# Nanobody changes against a Photorhabdus protein

The target is a protein, or possibly one domain of it, listed as "Photorhabdus luminescens subsp. laumondii TTO1 complete genome segment 1/17".

Target sequence: MIYVKNLSTEPVKVSVNKCGEEGREEYLALDCEDVKVWDLSDTHGFILSVIQKGIEKSYSASHNSFIIIFDDYVQDSGTNISHQEK

Starting nanobody (VHH), numbered sequentially along the chain: EVQLVESGGGLVQAGGSLRLFCAASGFTFDDKARAWLRQAPGKRREWVATINRGGRTLYADSVKDRFTISRDNAKNTVSLQMNSLKPEDTAIYFCARLKRYRRHPYVYTLNYWGQGTQVTVSS

Modelled complex:
């Protein structure tokens, strides 16, 4: 399961895709302090795409990630993670 | 009219154990997952553990290997076994339901949680 919480000051949009299948899944809105959980059965790696203030950034996630989105950074299980460079 | 009632909280010394229970009534959803949340004084509510209908579990790193979530679908109950308790586990613990987001096959949102049960771990 992938947990995502928006603790930033603005709404964000989030899409979760399997690695290698990017762009297939729709973006879902998370308002401030909102939580969504993806109950995925696969143990493969995932790509978390986040649209924040009109800018899209992608992050590596696992099937058991705990993601928190802040204004200036994103954490997985309390550790800051870097977005992927294109 | 769904009700979630947490119980089993209390005062325990560090290194001790507690088992929390959550009873659900007024069941009107086809939701598949249950969770435990907690809120320490002056802090935001944080996710502790989740269990899906099939029994797969997910734990926050801070409680992994110390806490165990389980469910009894026949009794419509969820429990949290808490071992090796630390003072930082002191919080109000909430049982929560996850509801399917727009009938999405695998996306859920937090829909409802109970009033909570207090856990206090003294040193």

All structures and effects here are computed predictions, and none has been confirmed by experiment.

## Trial 1: L58I

The starting design is the first reference, and its CDR2 residue L58 rests against target M1 and N64. L58I is predicted to leave binding about as it is, and is not kept. Isoleucine only grazes those residues, so close contact from leucine seems dispensable here.

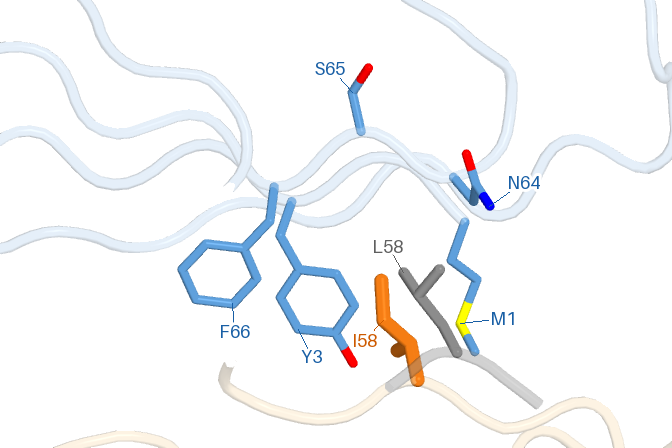
L58I beside target M1, Y3, N64 and F66, with the old side chain gray, the new one orange and target residues blue. Each close-up shows one of several predicted models, with close polar atoms joined by dashes; the discussion ignores those that don't recur across predictions.

## Trial 2: L98F+Y108V

In the binder's CDR3, L98 touches target V37, while Y108 forms a backbone-to-backbone hydrogen bond with V37 and lies against target D39. Consider L98F+Y108V, which worsens predicted binding and is dropped. The variant cannot be placed reliably on the target. Crowding by phenylalanine and loss of the tyrosine ring are both plausible causes, and this trial cannot separate them.

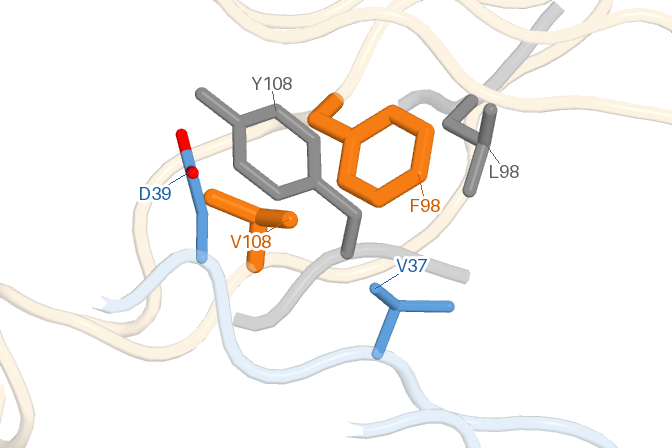
L98F+Y108V with target V37 and D39.

## Trial 3: T50A

Binder T50, in CDR2, sits against target M1. The T50A variant, modelled with the target, is seemingly a stronger binder and becomes the reference. Alanine hardly reaches M1. Elsewhere, binder R56 gains contact with target S41, and binder L98 leaves target V37. The smaller side chain may let its neighbours settle differently, though the contacts give no clear explanation.

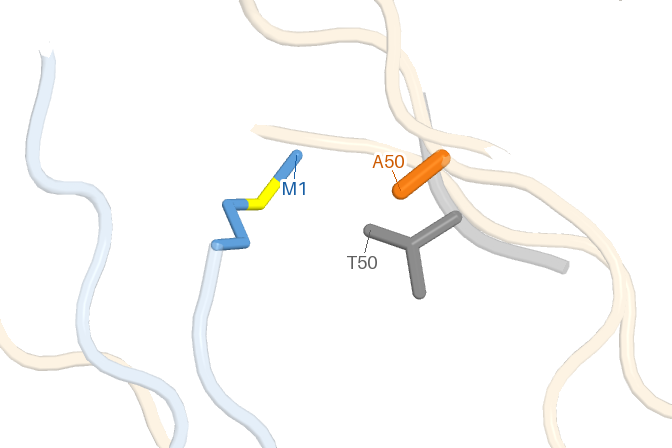
T50A with target M1.

## Trial 4: V107A

V107, in the binder's CDR3, nestles among target L28, K36 and W38. Computed for V107A: much weaker binding, so valine stays. No dependable binding position emerges. Alanine probably leaves unfilled the hydrophobic patch formed by the leucine, the tryptophan and the carbon chain of the lysine.

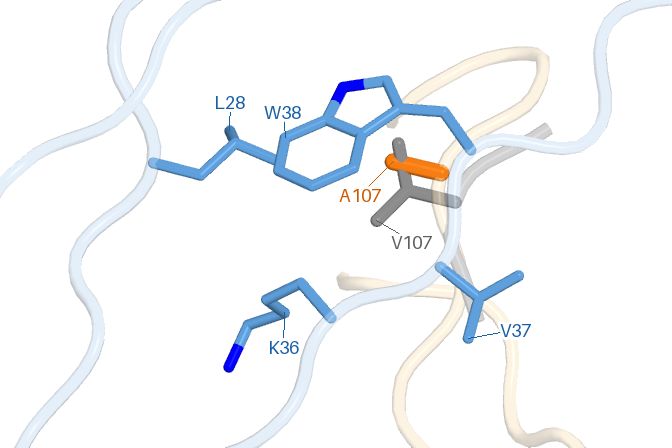
V107A with target L28, K36, V37 and W38.

## Trial 5: L58I+N111D

Binder L58 touches target M1 and N64, while N111 in CDR3 makes no lasting contact. On this prediction, L58I+N111D would make binding stronger, and both changes enter the reference. I58 reaches target Y3 and F66 as well as M1 and N64, and binder H104 gains target L28. D111 still has no consistent partner.

The wider hydrophobic contact may help, but L58I alone made no difference in trial 1, where the binder still had T50. Neither change can take sole credit.

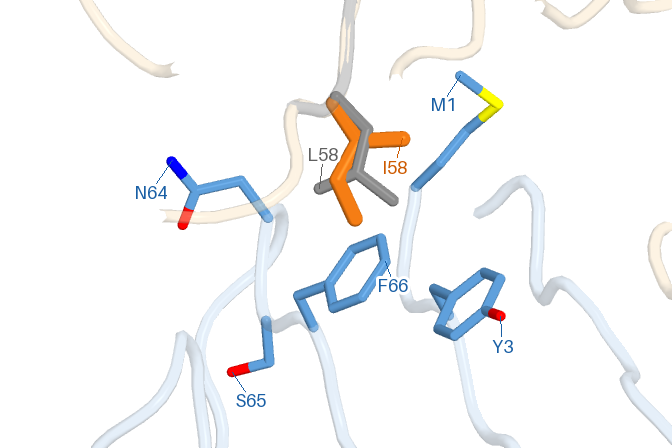
L58I with target M1, Y3, N64 and F66, the old binder overlaid on the new pose.

## Trial 6: A50T

Binder A50 only brushes target M1. Bearing A50T, the binder is expected to bind less strongly, so alanine remains. Threonine restores the M1 contact, but binder W47 loses target V37 and binder I58 loses target Y3. In this setting, the larger side chain may cost its neighbours more than it contributes.

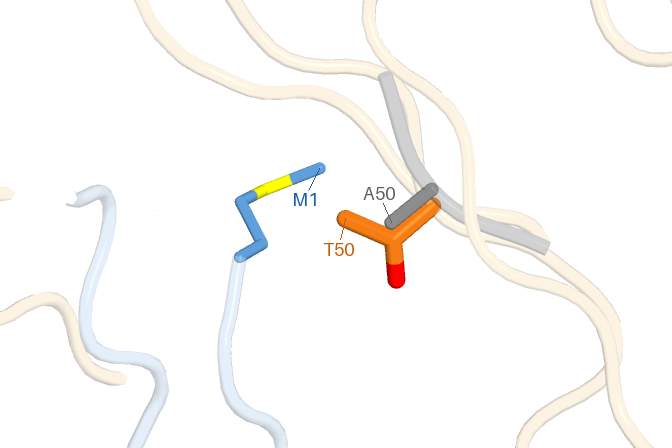
A50T with target M1.

## Trial 7: T109L

T109, in the binder's CDR3, hydrogen-bonds to the backbone of target V35. T109L leaves modelled binding much as it is and is not adopted. Leucine lacks the hydroxyl and only skims V35, while binder Y106 gains packing against target D39. The hydrogen bond appears either to be worth little or to be compensated for.

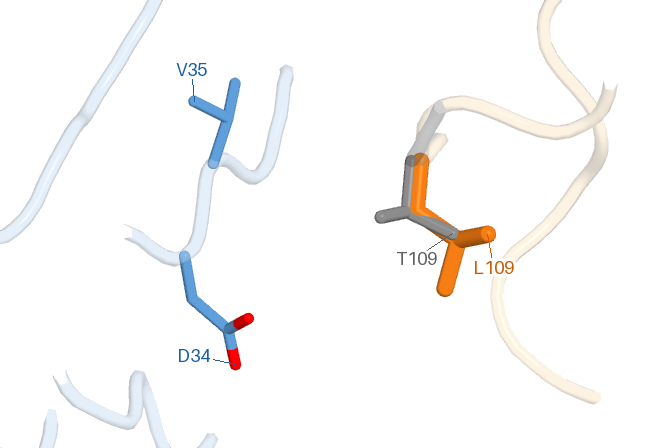
T109L with target D34 and V35.

## Trial 8: R56S+V107A

Binder R56, in CDR2, forms a salt bridge with target D39, hydrogen-bonds to the backbone of target L40 and touches target S41. Binder V107 lies among target L28, K36 and W38. Consider R56S+V107A, which worsens computed binding and is set aside.

S56 has only a glancing contact with target M1, and A107 keeps only W38. Both losses could matter. Since V107A alone was very costly on an earlier reference, this result does not establish what the arginine contributes.

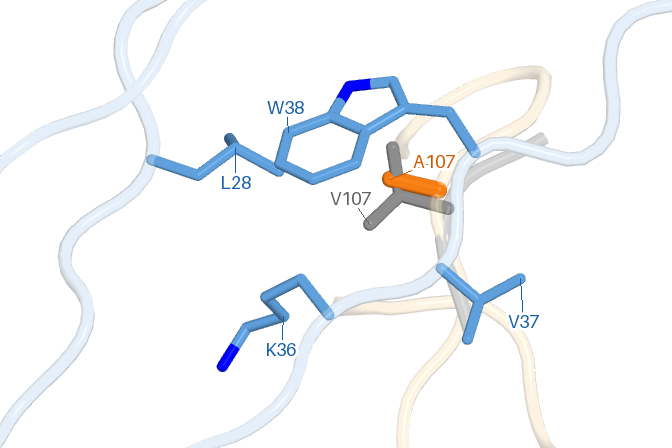
V107A beside target L28, K36, V37 and W38.

## Trial 9: V107Y

Binder V107 again starts in contact with target L28, K36 and W38. Modelled in the complex, the V107Y variant seems a far weaker binder, and the reference stands. Its placement is too uncertain to show contacts. Taken with the alanine result, this suggests a site with a narrow size preference, which alanine underfills and tyrosine overfills.

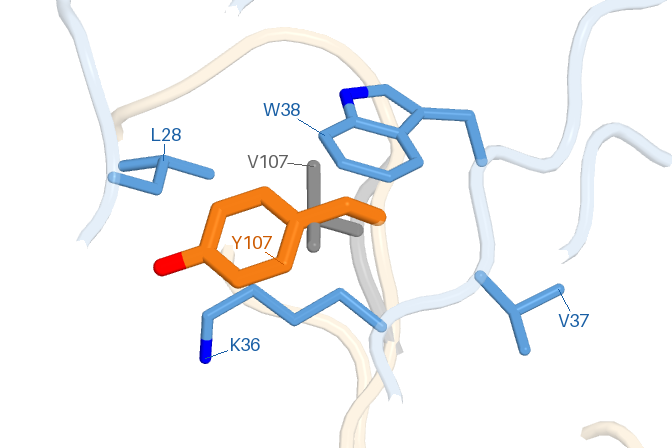
V107Y with target L28, K36, V37 and W38.

## Trial 10: N52V

N52, in the binder's CDR2, touches target M1 and D39 and hydrogen-bonds to D39. Computed for N52V: weaker binding, so the change is discarded. Valine holds no lasting contact, and the binder shifts. Its I58 loses target Y3 and F66, its W47 trades target V35 for M1, and its R44 meets target S77. The amide's bond to D39, which valine cannot make, probably helps hold the binder in position.

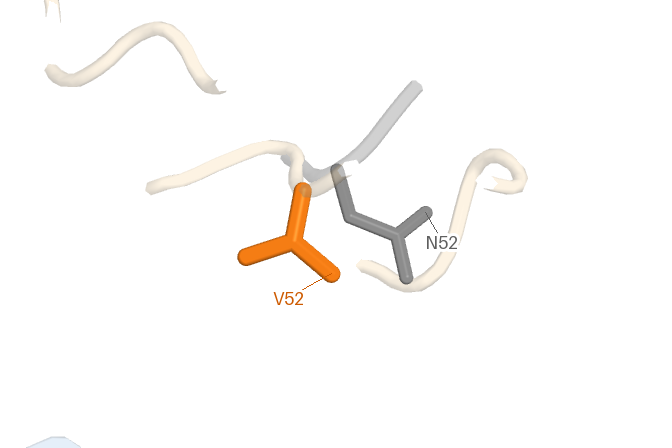
N52V, with the old binder overlaid on the new pose and no target residue near enough to draw.

## Trial 11: R102N

Binder R102 is in CDR3 but has no regular partner on the target. On this prediction, R102N would make binding little different, and arginine stays. Asparagine finds no partner either, and binder H104 loses target L28. Neither the arginine's charge nor that histidine contact seems important.

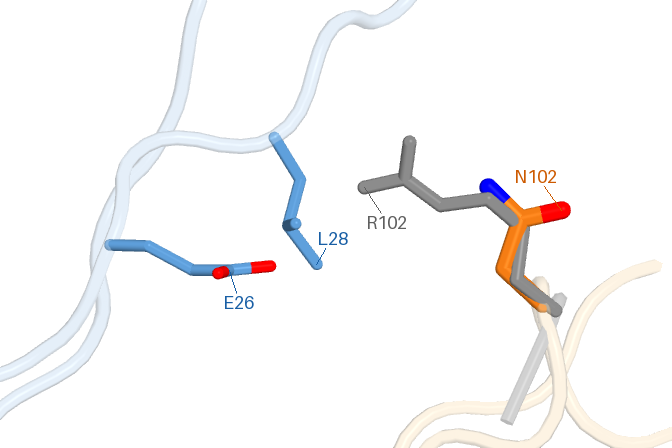
R102N with target E26 and L28.

## Trial 12: N52I

Binder N52 contacts target M1 and offers its amide to target D39. Bearing N52I, the binder is predicted to bind less strongly, so asparagine is retained. Isoleucine lies against D39 without a hydrogen bond, and the pose moves again. Binder W47 exchanges target V35 and V37 for M1, and binder I58 loses target Y3. As with valine, hydrophobic bulk appears a poor substitute for a polar partner to the aspartate.

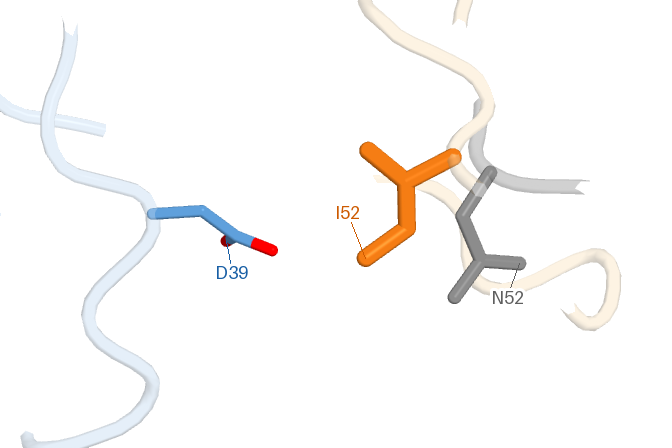
N52I with target D39, the old binder overlaid on the new pose.

## Trial 13: Y59I

Y59, in the binder's CDR2, makes only faint contact with target F66. Y59I weakens predicted binding and is not kept. Isoleucine makes no consistent contact, but so small a loss hardly explains the result. The tyrosine may instead support the binder's local structure.

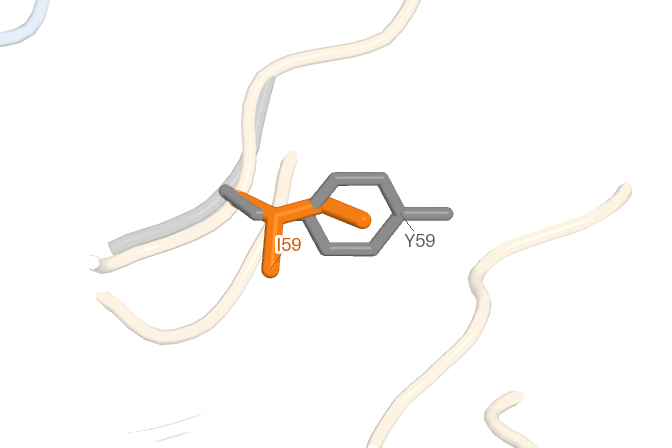
Y59I, with no target residue near enough to draw.

## Trial 14: A33L

Binder A33, in CDR1, has no stable contact with the target. Consider A33L, which improves modelled binding and joins the reference. Leucine reaches target M1, and binder L98 regains target V37. The longer hydrophobic side chain probably fills space beside the methionine that alanine leaves open.

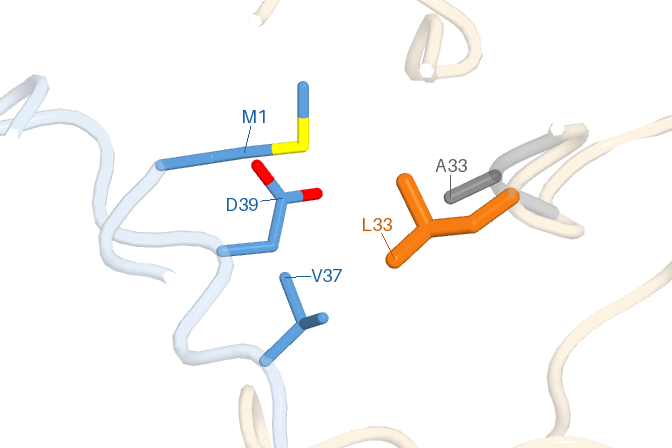
A33L with target M1, V37 and D39.

## Trial 15: A50T

With L33 now in the binder, A50 still only grazes target M1. The modelled A50T variant is seemingly a stronger binder and becomes the reference. Threonine contacts M1 and binder W47 loses target V37, as in trial 6, but this time no loss appears at binder I58.

The references for these two trials differ only by A33L, so the predicted effect of threonine depends on position 33. One reading is that L33 and T50 together enclose the methionine better than either does alone.

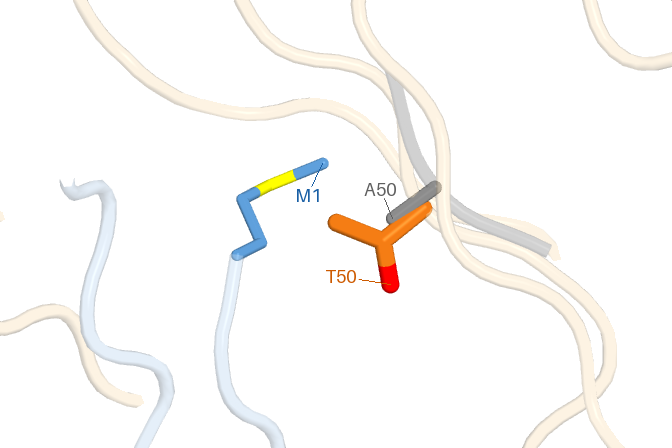
A50T beside target M1.

## Trial 16: Y106F

Y106, in the binder's CDR3, hydrogen-bonds to target E25, rests on target W38 and L40, and pairs its backbone with that of target D39. Computed for Y106F: essentially unaltered binding, so tyrosine stays. Phenylalanine loses the E25 bond and keeps the rest, suggesting that the hydroxyl adds little.

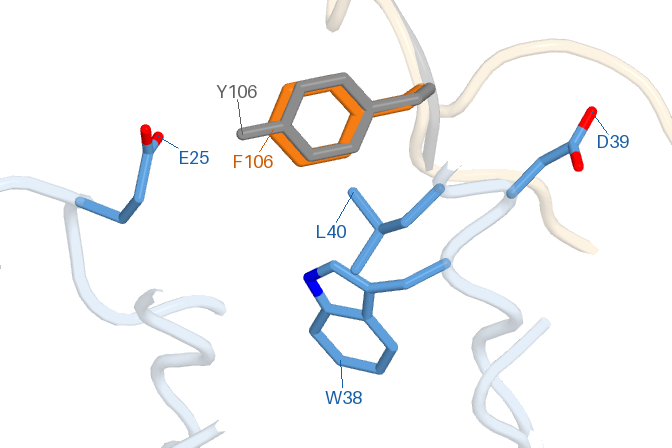
Y106F with target E25, W38, D39 and L40.

## Final design

The best design is the reference from trial 15. It differs from the start by A33L+L58I+N111D, with position 50 back at threonine. Its predicted binding is far stronger than that of the start, and its interface is modelled with confidence.

Final sequence: EVQLVESGGGLVQAGGSLRLFCAASGFTFDDKLRAWLRQAPGKRREWVATINRGGRTIYADSVKDRFTISRDNAKNTVSLQMNSLKPEDTAIYFCARLKRYRRHPYVYTLDYWGQGTQVTVSS

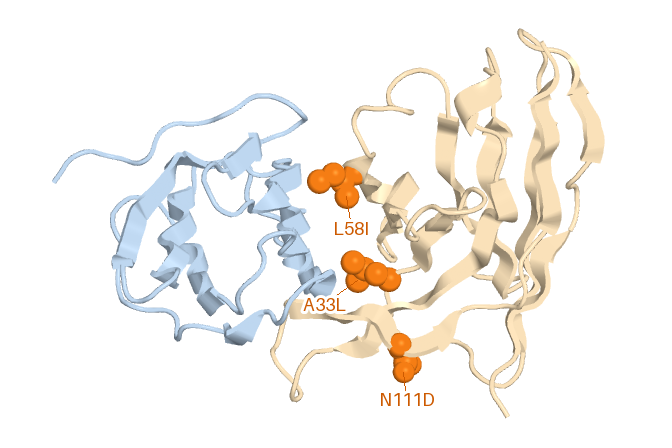
The whole final complex, with the target pale blue, the binder pale orange and side chains that differ from the start as orange spheres.

## What this target wants from a binder

The predictions favor a CDR3 that runs alongside target V35 to D39, with binder Y106 and Y108 making backbone hydrogen bonds. Binder position 107 does best with valine against target L28, K36 and W38, and binder Y101 also covers L28 and K36. Either tyrosine or phenylalanine serves at 106.

Around target M1, they favor close packing from binder L33, T50 and I58, with threonine preferred at 50 only once L33 is present. Binder W47 and I58 extend this hydrophobic surface to target F66. At binder position 52 they favor asparagine, probably as a hydrogen-bond donor to target D39.

The changes to avoid, on these predictions, are alanine or tyrosine at 107, branched hydrophobic residues at 52, Y59I, and the pairs L98F+Y108V and R56S+V107A. R102N and T109L are tolerated but bring no predicted gain.